Designing a minibinder for a DUF7716 domain-containing protein

The target is a DUF7716 domain-containing protein from Roseobacteraceae.

Target sequence: MRISDPTVISFTEMTLADLMASVETYDGDFLLAFTVNDDGTISDDVLVLETDTYSEVDDEYLEFKGRNYTWDVDLYTLQSIKNFAKHYEHSPSRETLVKDAKYYLEFDAFRPRPE

Starting binder sequence: MSPEEVLKNFDKKLREEFGEEKEIKLQSKILSIFVNEEEAIKVLEMLKKVIEELKKNGAEPYVLVYIIEEDGNYYLYIQSRKPKPGEKR

Predicted complex (target, then binder):
């Protein structure tokens, strides 16, 4: 089932940078939904979905503003990504955290350092 | 058994072994613990045993371990998931 009506599912638009900057303030069952640009890169614009507003869904994507978003990662995972990054930098930059998050979304693994 | 259930069961085993003095964090599909060298070896031995039991029961677990050394101690991050296409168990 394709979900294309935002009034059916509760979610918030934001940038991945803003999300990573504040991810530790989230408590509960939230999912990160992301989309891929035409050039194959992960978009900086993401959706945060509240999973308690999701019933059982057979589809693995959400259509929003003409783009398909997939979800595979919860916000607790993003918190772990940030915790892992802090082993290498005391205060990781917003750019570093976005790089770490995008790596995980693509490879389902922590970004190695040094690469 | 789901990857999340593998880590939940392992979290329980670690808490039984090390008690509440160790800070064990289970955040969704990632478990972390900070240990000395002897304890790190024990954690890895316990993880190996869990993996062997799962395989014996017909499962094909895929587990990744990230090890960060800090002044003779270790942060172990343990991830359980399905393998990506092209990854070998």
């Amino acid at each position: 089932m394709r979900i294309s009506d935002p009034t059916v599912i509760s979610f918030t638009e934001m940038t991945l940078a803003d999300l990573m900057a504040s991810v530790e303030t989230y408590d509960g069952d939230f999912l990160l939904a992301f989309t891929v640009n035409d050039d194959g890169t992960i978009s900086d614009d993401v959706l945060v979905l509240e999973t308690d507003t999701y019933s059982e869904v057979d589809d693995e994507y959400l259509e929003f503003k003409g783009r398909n978003y997939t979800w595979d990662v919860d916000l607790y995972t993003l918190q772990s990504i940030k915790n892992f990054a802090k082993h290498y930098e005391h205060s990781p930059s917003r750019e570093t955290l976005v790089k770490d998050a995008k790596y995980y979304l693509e490879f389902d693994a922590f970004r190695p350092r040094p690469e | 058994m789901s990857p999340e259930e593998v880590l939940k069961n392992f979290d329980k085993k670690l808490r039984e072994e090390f008690g509440e003095e160790k800070e064990i964090k289970l955040q969704s599909k990632i478990l972390s613990i900070f240990v000395n060298e002897e304890e790190a070896i024990k954690v890895l031995e316990m993880l190996k045993k869990v993996i062997e039991e799962l395989k014996k029961n017909g499962a094909e677990p895929y587990v990744l371990v990230y090890i960060i050394e800090e002044d003779g101690n270790y942060y172990l991050y343990i991830q359980s998931r399905k393998p990506k296409p092209g990854e070998k168990r």

Every structure and outcome described here comes from a computational prediction, not from an experiment.

Round 1. Problem: The starting binder is the first template, the best design so far against which substitutions are judged. What does S28F+R81K do to it? Solution: The pair ranks lower and is dropped. In a binder loop, Ser28 hydrogen-bonds to target Asp74, whereas Phe28 can only rest against it. On the binder's fourth strand, Lys81 keeps Arg81's contact with target Asp108 and its hydrogen bond to that residue's backbone, but loses the salt bridge. Both substitutions give up a polar interaction with an aspartate, so either could be responsible.

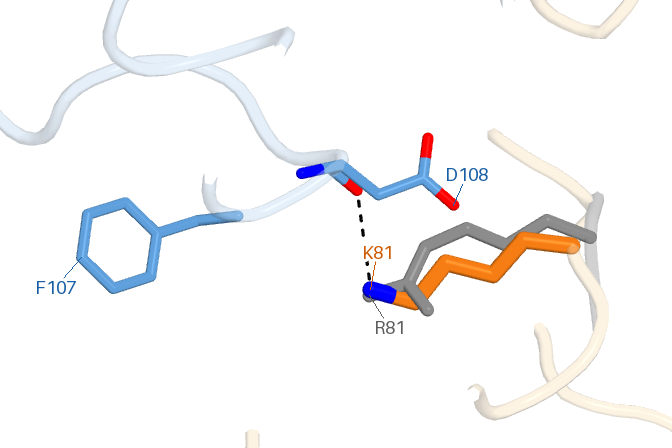
R81K is shown near target Phe107 and Asp108, with the old side chain in gray, the new one in orange and the target's residues in blue. In every panel, a dashed line is a polar contact in that particular model; a bond that most other predictions lack is treated as absent in the text.

Round 2. Problem: How does the binder fare with R81F alone? Solution: This substitution is predicted to be harmful, and the template stays. Phe81 hardly reaches target Asp108, so the arginine's salt bridge and its hydrogen bond to the backbone are gone. Binder Lys84 loses contact with Asp108 as well. A phenyl ring has neither a charge nor a hydrogen-bond donor, which probably makes it a poor partner for this acidic loop.

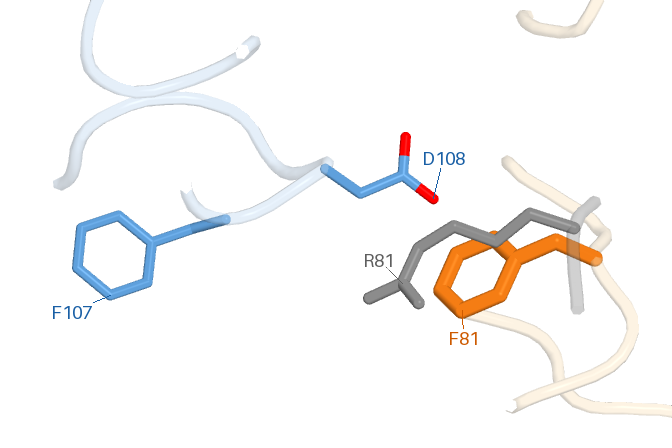
R81F is shown with target Phe107 and Asp108.

Round 3. Problem: What follows from I30H+K84W, in the binder's second strand and one of its loops? Solution: The design ranks far lower and is discarded. In the template, Ile30 lies against target Ser80, Tyr104 and Phe110, while Lys84 lies along target Phe107 and Asp108. The variant cannot be placed reliably on the target, so its contacts are unknown. A polar ring may fit badly among the target's aromatic side chains, or tryptophan may be too bulky for the loop, but the effects cannot be separated.

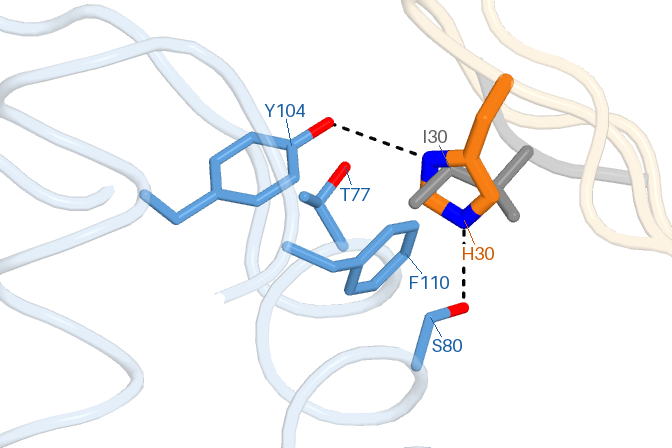
I30H is shown with target Thr77, Ser80, Tyr104 and Phe110.

Round 4. Problem: Does the charge reversal D11K, in the binder's first helix, matter? Solution: It is predicted to be harmless, with about the same ranking, and is not carried forward. Neither Asp11 nor Lys11 makes a lasting contact with the target, which likely explains why the charge here makes so little difference.

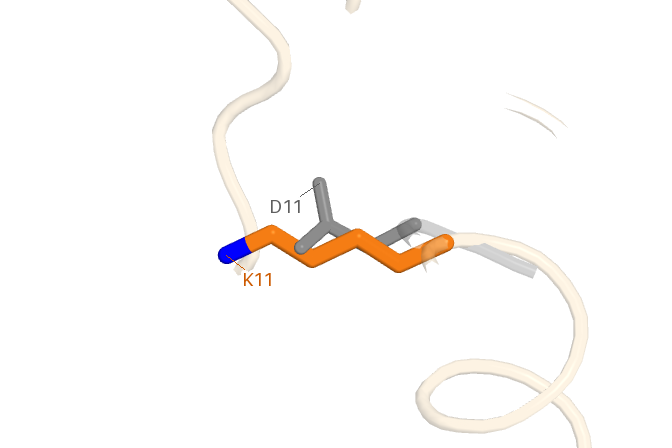
D11K is shown, with no target residue close enough to draw.

Round 5. Problem: What happens with I30D+I68M, on the binder's second and third strands? Solution: The prediction is that the pair is very harmful, so the template is kept. Ile30 normally meets target Ser80, Tyr104 and Phe110, and Ile68 sits against target Phe84 and His87. No dependable arrangement of the complex emerges once they are replaced. Burying an aspartate's charge beside aromatic rings is usually costly and is a plausible cause, although the longer, more flexible methionine may contribute.

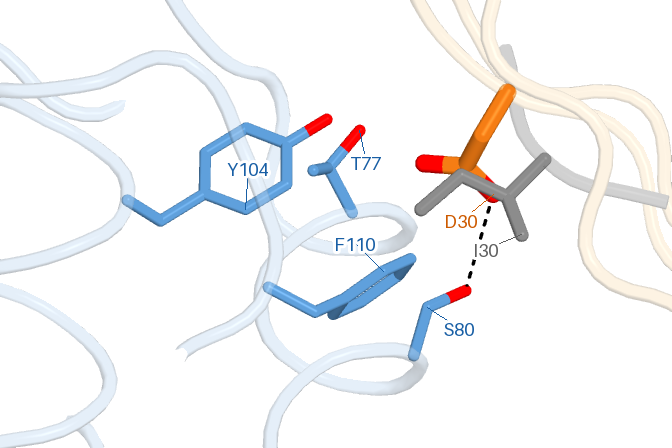
I30D is shown with target Thr77, Ser80, Tyr104 and Phe110.

Round 6. Problem: What is the effect of Q27G+L31V, in the binder's first and second strands? Solution: The ranking is essentially unchanged, and the pair is not adopted. Gln27 leans on target Tyr76 and hydrogen-bonds to target Gln79 and Ser80, while Gly27 only grazes Asp74, Tyr76 and Thr77. Neither leucine nor valine at binder position 31 touches the target consistently. Meanwhile, binder Ser28 settles against target Asp74 and gains hydrogen bonds involving the backbone of each residue. This may offset the missing glutamine, which does not appear indispensable.

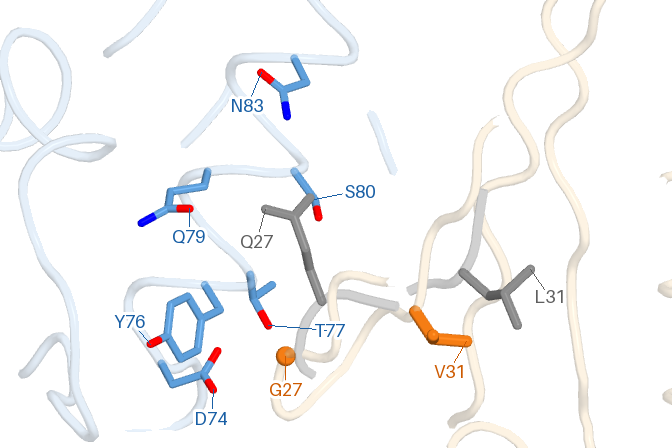
Q27G+L31V is shown with target Asp74, Tyr76, Thr77, Gln79, Ser80 and Asn83.

Round 7. Problem: How does Y77I, on the binder's fourth strand, compare with the template? Solution: It ranks lower and is set aside. Tyr77 spans target Phe84, His87 and Phe110 and hydrogen-bonds to His87. Ile77 reaches only Phe84, and binder Gln27 also loses its hydrogen bond to target Ser80. Being hydrophobic is apparently not enough here, since the tyrosine supplies both a broad ring to cover the aromatic patch and a hydroxyl for the histidine.

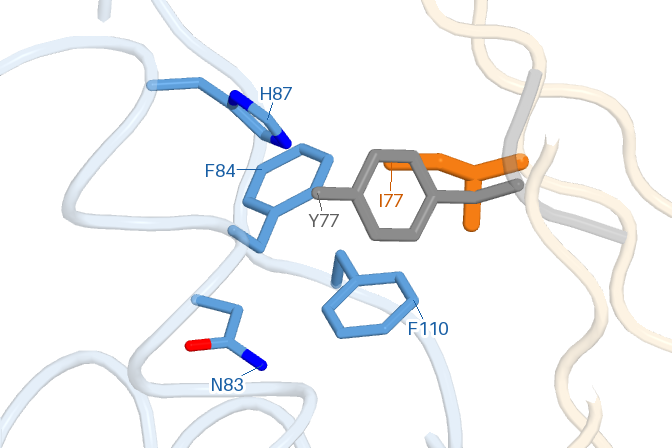
Y77I is shown with target Asn83, Phe84, His87 and Phe110.

Round 8. Problem: What comes of S28G, in the loop after the binder's first strand? Solution: The substitution is predicted to be helpful, and this design becomes the template. The serine's hydrogen bond to target Asp74 disappears, and Gly28 merely brushes Asp74, Tyr76 and Thr77. The gains are next door, where the backbone of binder Gln27 now hydrogen-bonds to target Ser80 and that of binder Lys29 to target Thr77. In exchange, the Gln27 side chain lets go of Ser80, and binder Ile30 leaves target Tyr104. Glycine's flexibility probably lets the neighboring backbone fit more closely against the target helix.

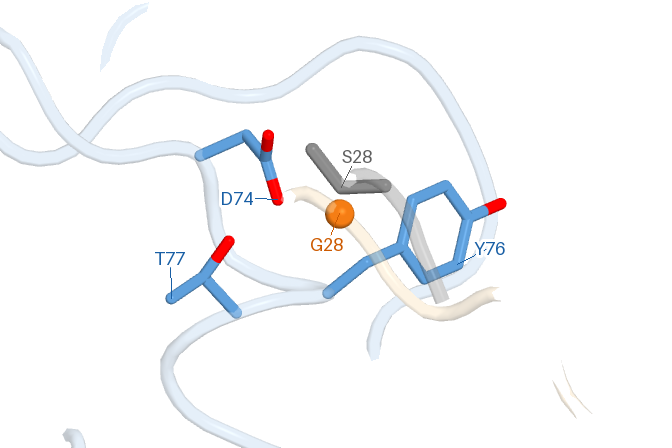
S28G is shown with target Asp74, Tyr76 and Thr77.

Round 9. Problem: With Gly28 in place, what does I30V do? Solution: The variant ranks lower than the template and is not kept. Valine is one carbon smaller than isoleucine, yet it touches the same target residues, Ser80 and Phe110. The contact that goes missing is elsewhere, between binder Ile68 and target Tyr88. A small shift in how the binder sits could be involved, but the contacts at position 30 do not explain the result.

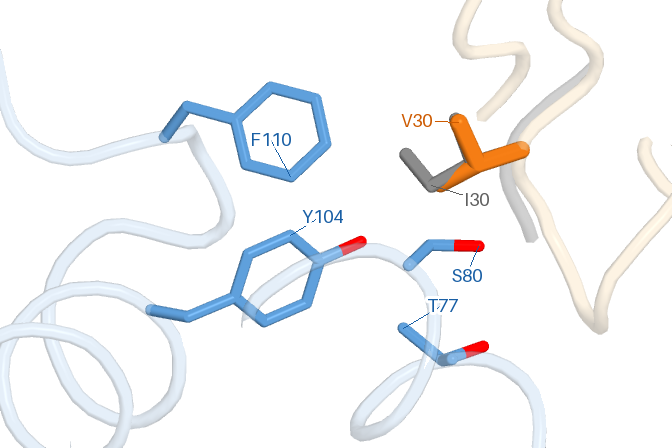
I30V is shown with target Thr77, Ser80, Tyr104 and Phe110.

Round 10. Problem: What is the result of Y66I, on the binder's third strand? Solution: Y66I is predicted to be very harmful and is rejected. Tyr66 rests against target Phe84 and Phe110 and hydrogen-bonds to the backbone of Phe110. With isoleucine there, the binder's position on the target becomes uncertain. Because this is a single substitution, it points to Tyr66 as an anchor, presumably through a combination of ring and hydroxyl that isoleucine cannot offer.

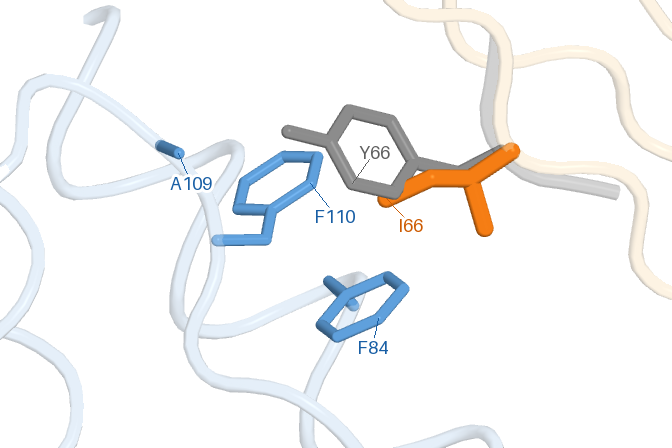
Y66I is shown with target Phe84, Ala109 and Phe110.

Round 11. Problem: How does the binder respond to G28P+R81I? Solution: It ranks far lower, and the template stands. Gly28 lies lightly against target Asp74, Tyr76 and Thr77. In this template, Arg81 contacts target Asp108 and hydrogen-bonds to its backbone. The variant yields no trustworthy model of the complex. Proline could stiffen a loop that seems to benefit from flexibility, and the isoleucine side chain cannot donate the arginine's hydrogen bond, so both may contribute.

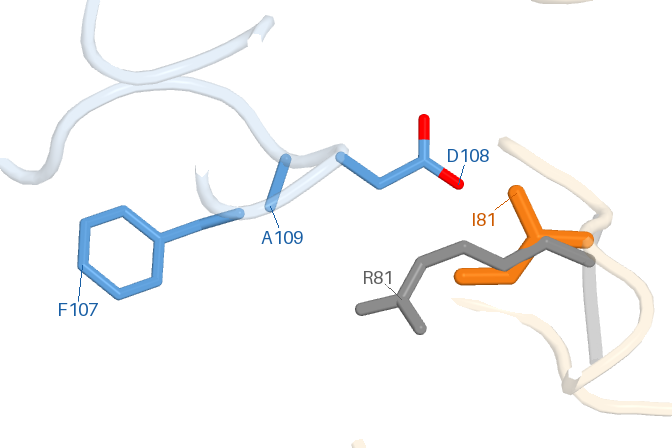
R81I is shown with target Phe107, Asp108 and Ala109.

Round 12. Problem: What changes with Y75F, on the binder's fourth strand? Solution: The swap is predicted to be harmless but brings no clear gain, so Tyr75 stays. Both rings lie against target His87. The tyrosine's hydroxyl makes no hydrogen bond to the target, which suggests that the ring supplies whatever this position contributes.

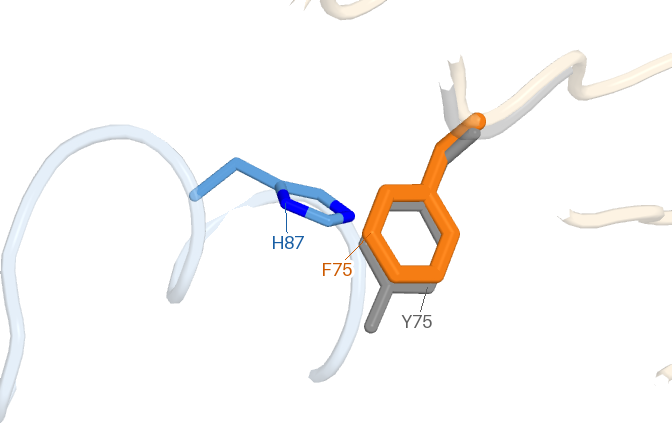
Y75F is shown with target His87.

Round 13. Problem: Where does Q27T+K29D, on either side of binder Gly28, leave the design? Solution: It ranks far lower and goes no further. Thr27 still touches target Tyr76, but loses the glutamine's hydrogen bonds to target Gln79 and Asn83 and the backbone link to Ser80. Lys29 forms a salt bridge with target Asp72, hydrogen-bonds to that residue's backbone and uses its own backbone to bond to target Thr77. Asp29 retains only a faint touch on Thr77. Binder Ile30 regains target Tyr104, evidently without making up the loss. Since Gln27 could be removed in round 6, putting a negative charge near Asp72 is the stronger suspect, though it is not tested alone.

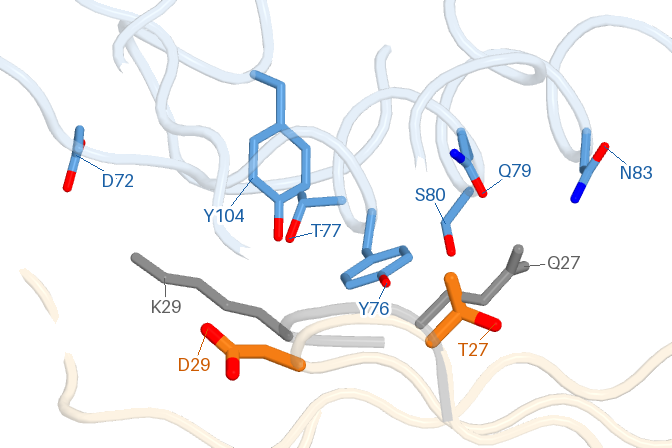
Q27T+K29D is shown with target residues including Asp72, Tyr76, Thr77, Gln79, Ser80 and Asn83.

Round 14. Problem: What does I30S+Q79K, on the binder's second and fourth strands, bring? Solution: Together these substitutions are predicted to be very harmful, and neither is retained. In the template, Ile30 contacts target Ser80 and Phe110, and binder Gln79 hydrogen-bonds to target Tyr104 and the backbone of Asp108. The variant has no reliable placement. Serine removes hydrophobic bulk beside Phe110 and lysine brings a charge to the same area, either of which might unsettle it.

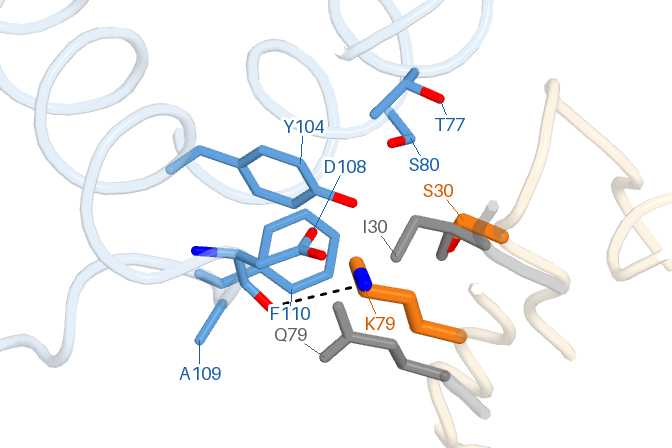
I30S+Q79K is shown with target Thr77, Ser80, Tyr104, Asp108, Ala109 and Phe110.

Round 15. Problem: How does Q27E+R81I, on the binder's first and fourth strands, turn out? Solution: The pair ranks far lower, leaving the template as it is. Glu27 keeps much of the glutamine's role, touching target Tyr76 and hydrogen-bonding to Ser80 and Asn83, though no longer to target Gln79. Ile81 loses the arginine's hydrogen bond and scarcely meets target Asp108, and binder Lys84 comes away from both Phe107 and Asp108. The resemblance to round 2 suggests that a nonpolar residue at position 81 loosens the hold on this target loop, but the new charge at position 27 may also count.

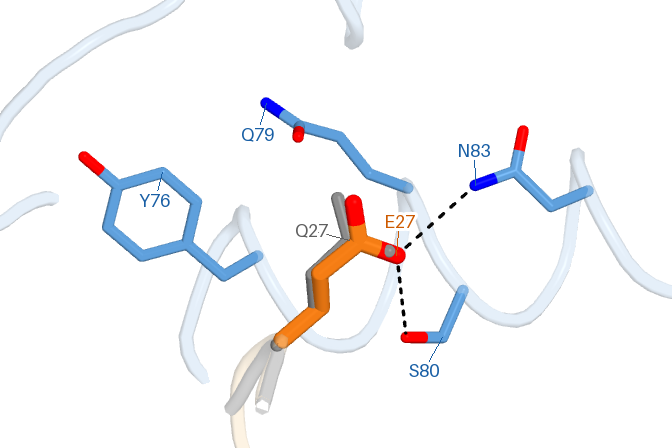
Q27E is shown with target Tyr76, Gln79, Ser80 and Asn83.

Round 16. Problem: What happens with I30V+Q79I, on the binder's second and fourth strands? Solution: This design ranks higher and becomes the template, keeping Gly28. Val30 preserves the contacts with target Ser80 and Phe110. Ile79 gives up the glutamine's hydrogen bonds to target Tyr104 and the Asp108 backbone, and nestles against Ala109 and Phe110 instead. Binder Leu64 now reaches Ala109 too, binder Lys84 gains a salt bridge with Asp108, and the Gln27 side chain again bonds to Ser80. I30V alone ranks lower in round 9, so the gain probably comes from Q79I, by itself or in concert with the smaller valine. Nonpolar contact seems to suit this spot better than the hydrogen bonds it replaces.

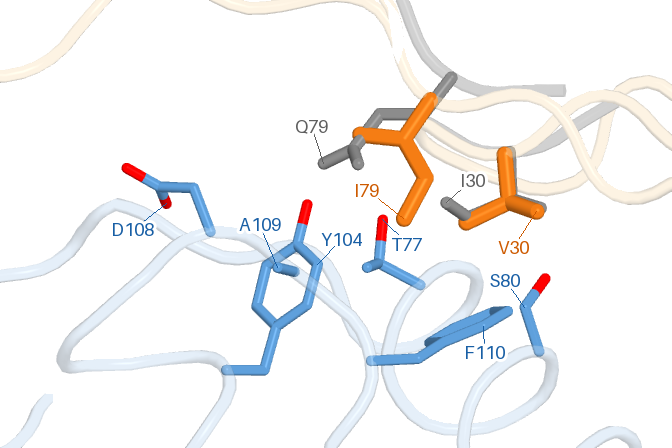
I30V+Q79I is shown with target Thr77, Ser80, Tyr104, Asp108, Ala109 and Phe110.

Round 17. Problem: What is the effect of I79Y at that same fourth-strand position? Solution: The change is predicted to be very harmful, so Ile79 remains. Tyr79 touches target Tyr104 and Asp108 and hydrogen-bonds to Asp108, but abandons Ala109 and Phe110. Binder Lys84 also stops lying against target Phe107 and Asp108. The larger ring probably cannot fit where isoleucine does, and, as with glutamine, a hydrogen bond appears to be a poor trade for that fit.

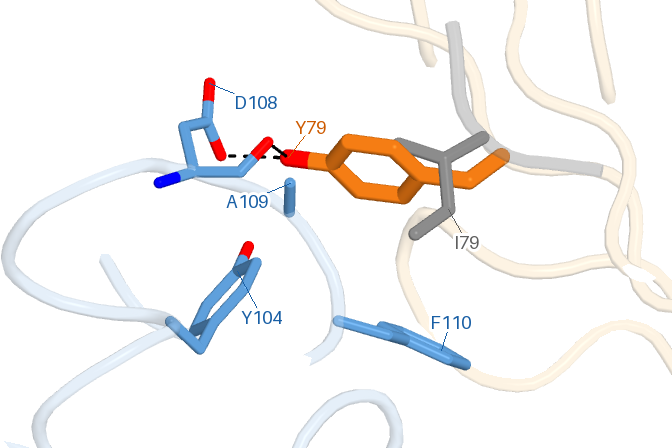
I79Y is shown with target Tyr104, Asp108, Ala109 and Phe110.

Round 18. Problem: How does E21D+L76I, in a binder loop and the fourth strand, compare? Solution: The pair is predicted to be harmless, ranking about level with the template, and is not taken up. Neither position makes a steady contact with the target before or after. Both swaps also preserve the side chain's character, acidic at 21 and hydrophobic at 76, which fits the lack of effect.

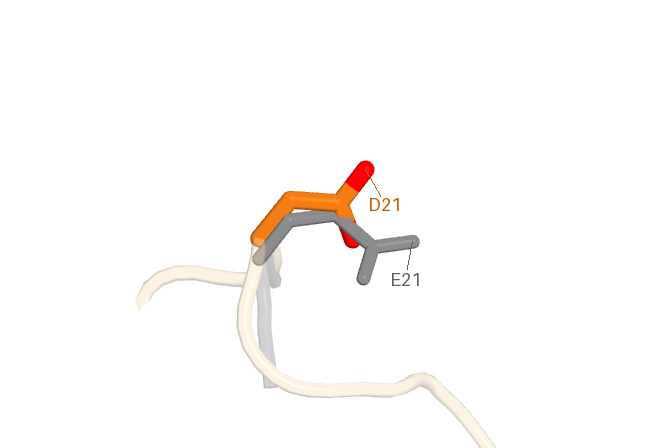
E21D is shown, with no target residue near enough to draw.

The best design overall comes from round 16 and carries S28G+I30V+Q79I. It ranks far higher than the starting binder, and its interface is predicted with confidence.

Final binder sequence: MSPEEVLKNFDKKLREEFGEEKEIKLQGKVLSIFVNEEEAIKVLEMLKKVIEELKKNGAEPYVLVYIIEEDGNYYLYIISRKPKPGEKR

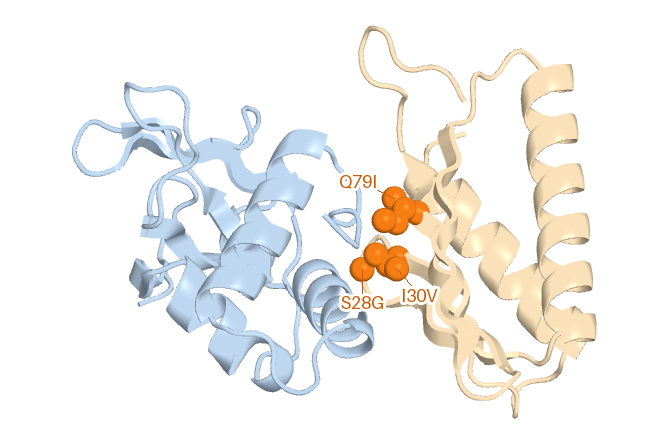
The whole final complex is shown with the target in pale blue, the binder in pale orange and the side chains that differ from the start as orange spheres.

For this target, the predictions favor a binder that covers the aromatic patch of Phe84, His87 and Phe110. Binder Tyr66 and Tyr77 each provide a ring and a hydrogen bond there, and isoleucine is a poor replacement for either. Binder Ile68 extends the cover to target Tyr88, and position 75 accepts tyrosine or phenylalanine. Beside target Ala109 and Phe110, compact hydrophobic side chains are preferred, with isoleucine at binder position 79 and valine at 30 in its company. Tyrosine at 79 is disfavored, as is every tested pair with a polar or charged residue at 30.

Around this core, the predictions favor positive charge near the target's aspartates: binder Arg81 and Lys84 at Asp108, and Lys29 at Asp72. Nonpolar residues at binder position 81 are best avoided, and probably an acid at 29. Glycine at 28 appears to let the neighboring binder backbone hydrogen-bond to target Thr77 and Ser80, while Gln27 adds polar contacts that seem less essential. The substitutions tried away from the interface make little predicted difference.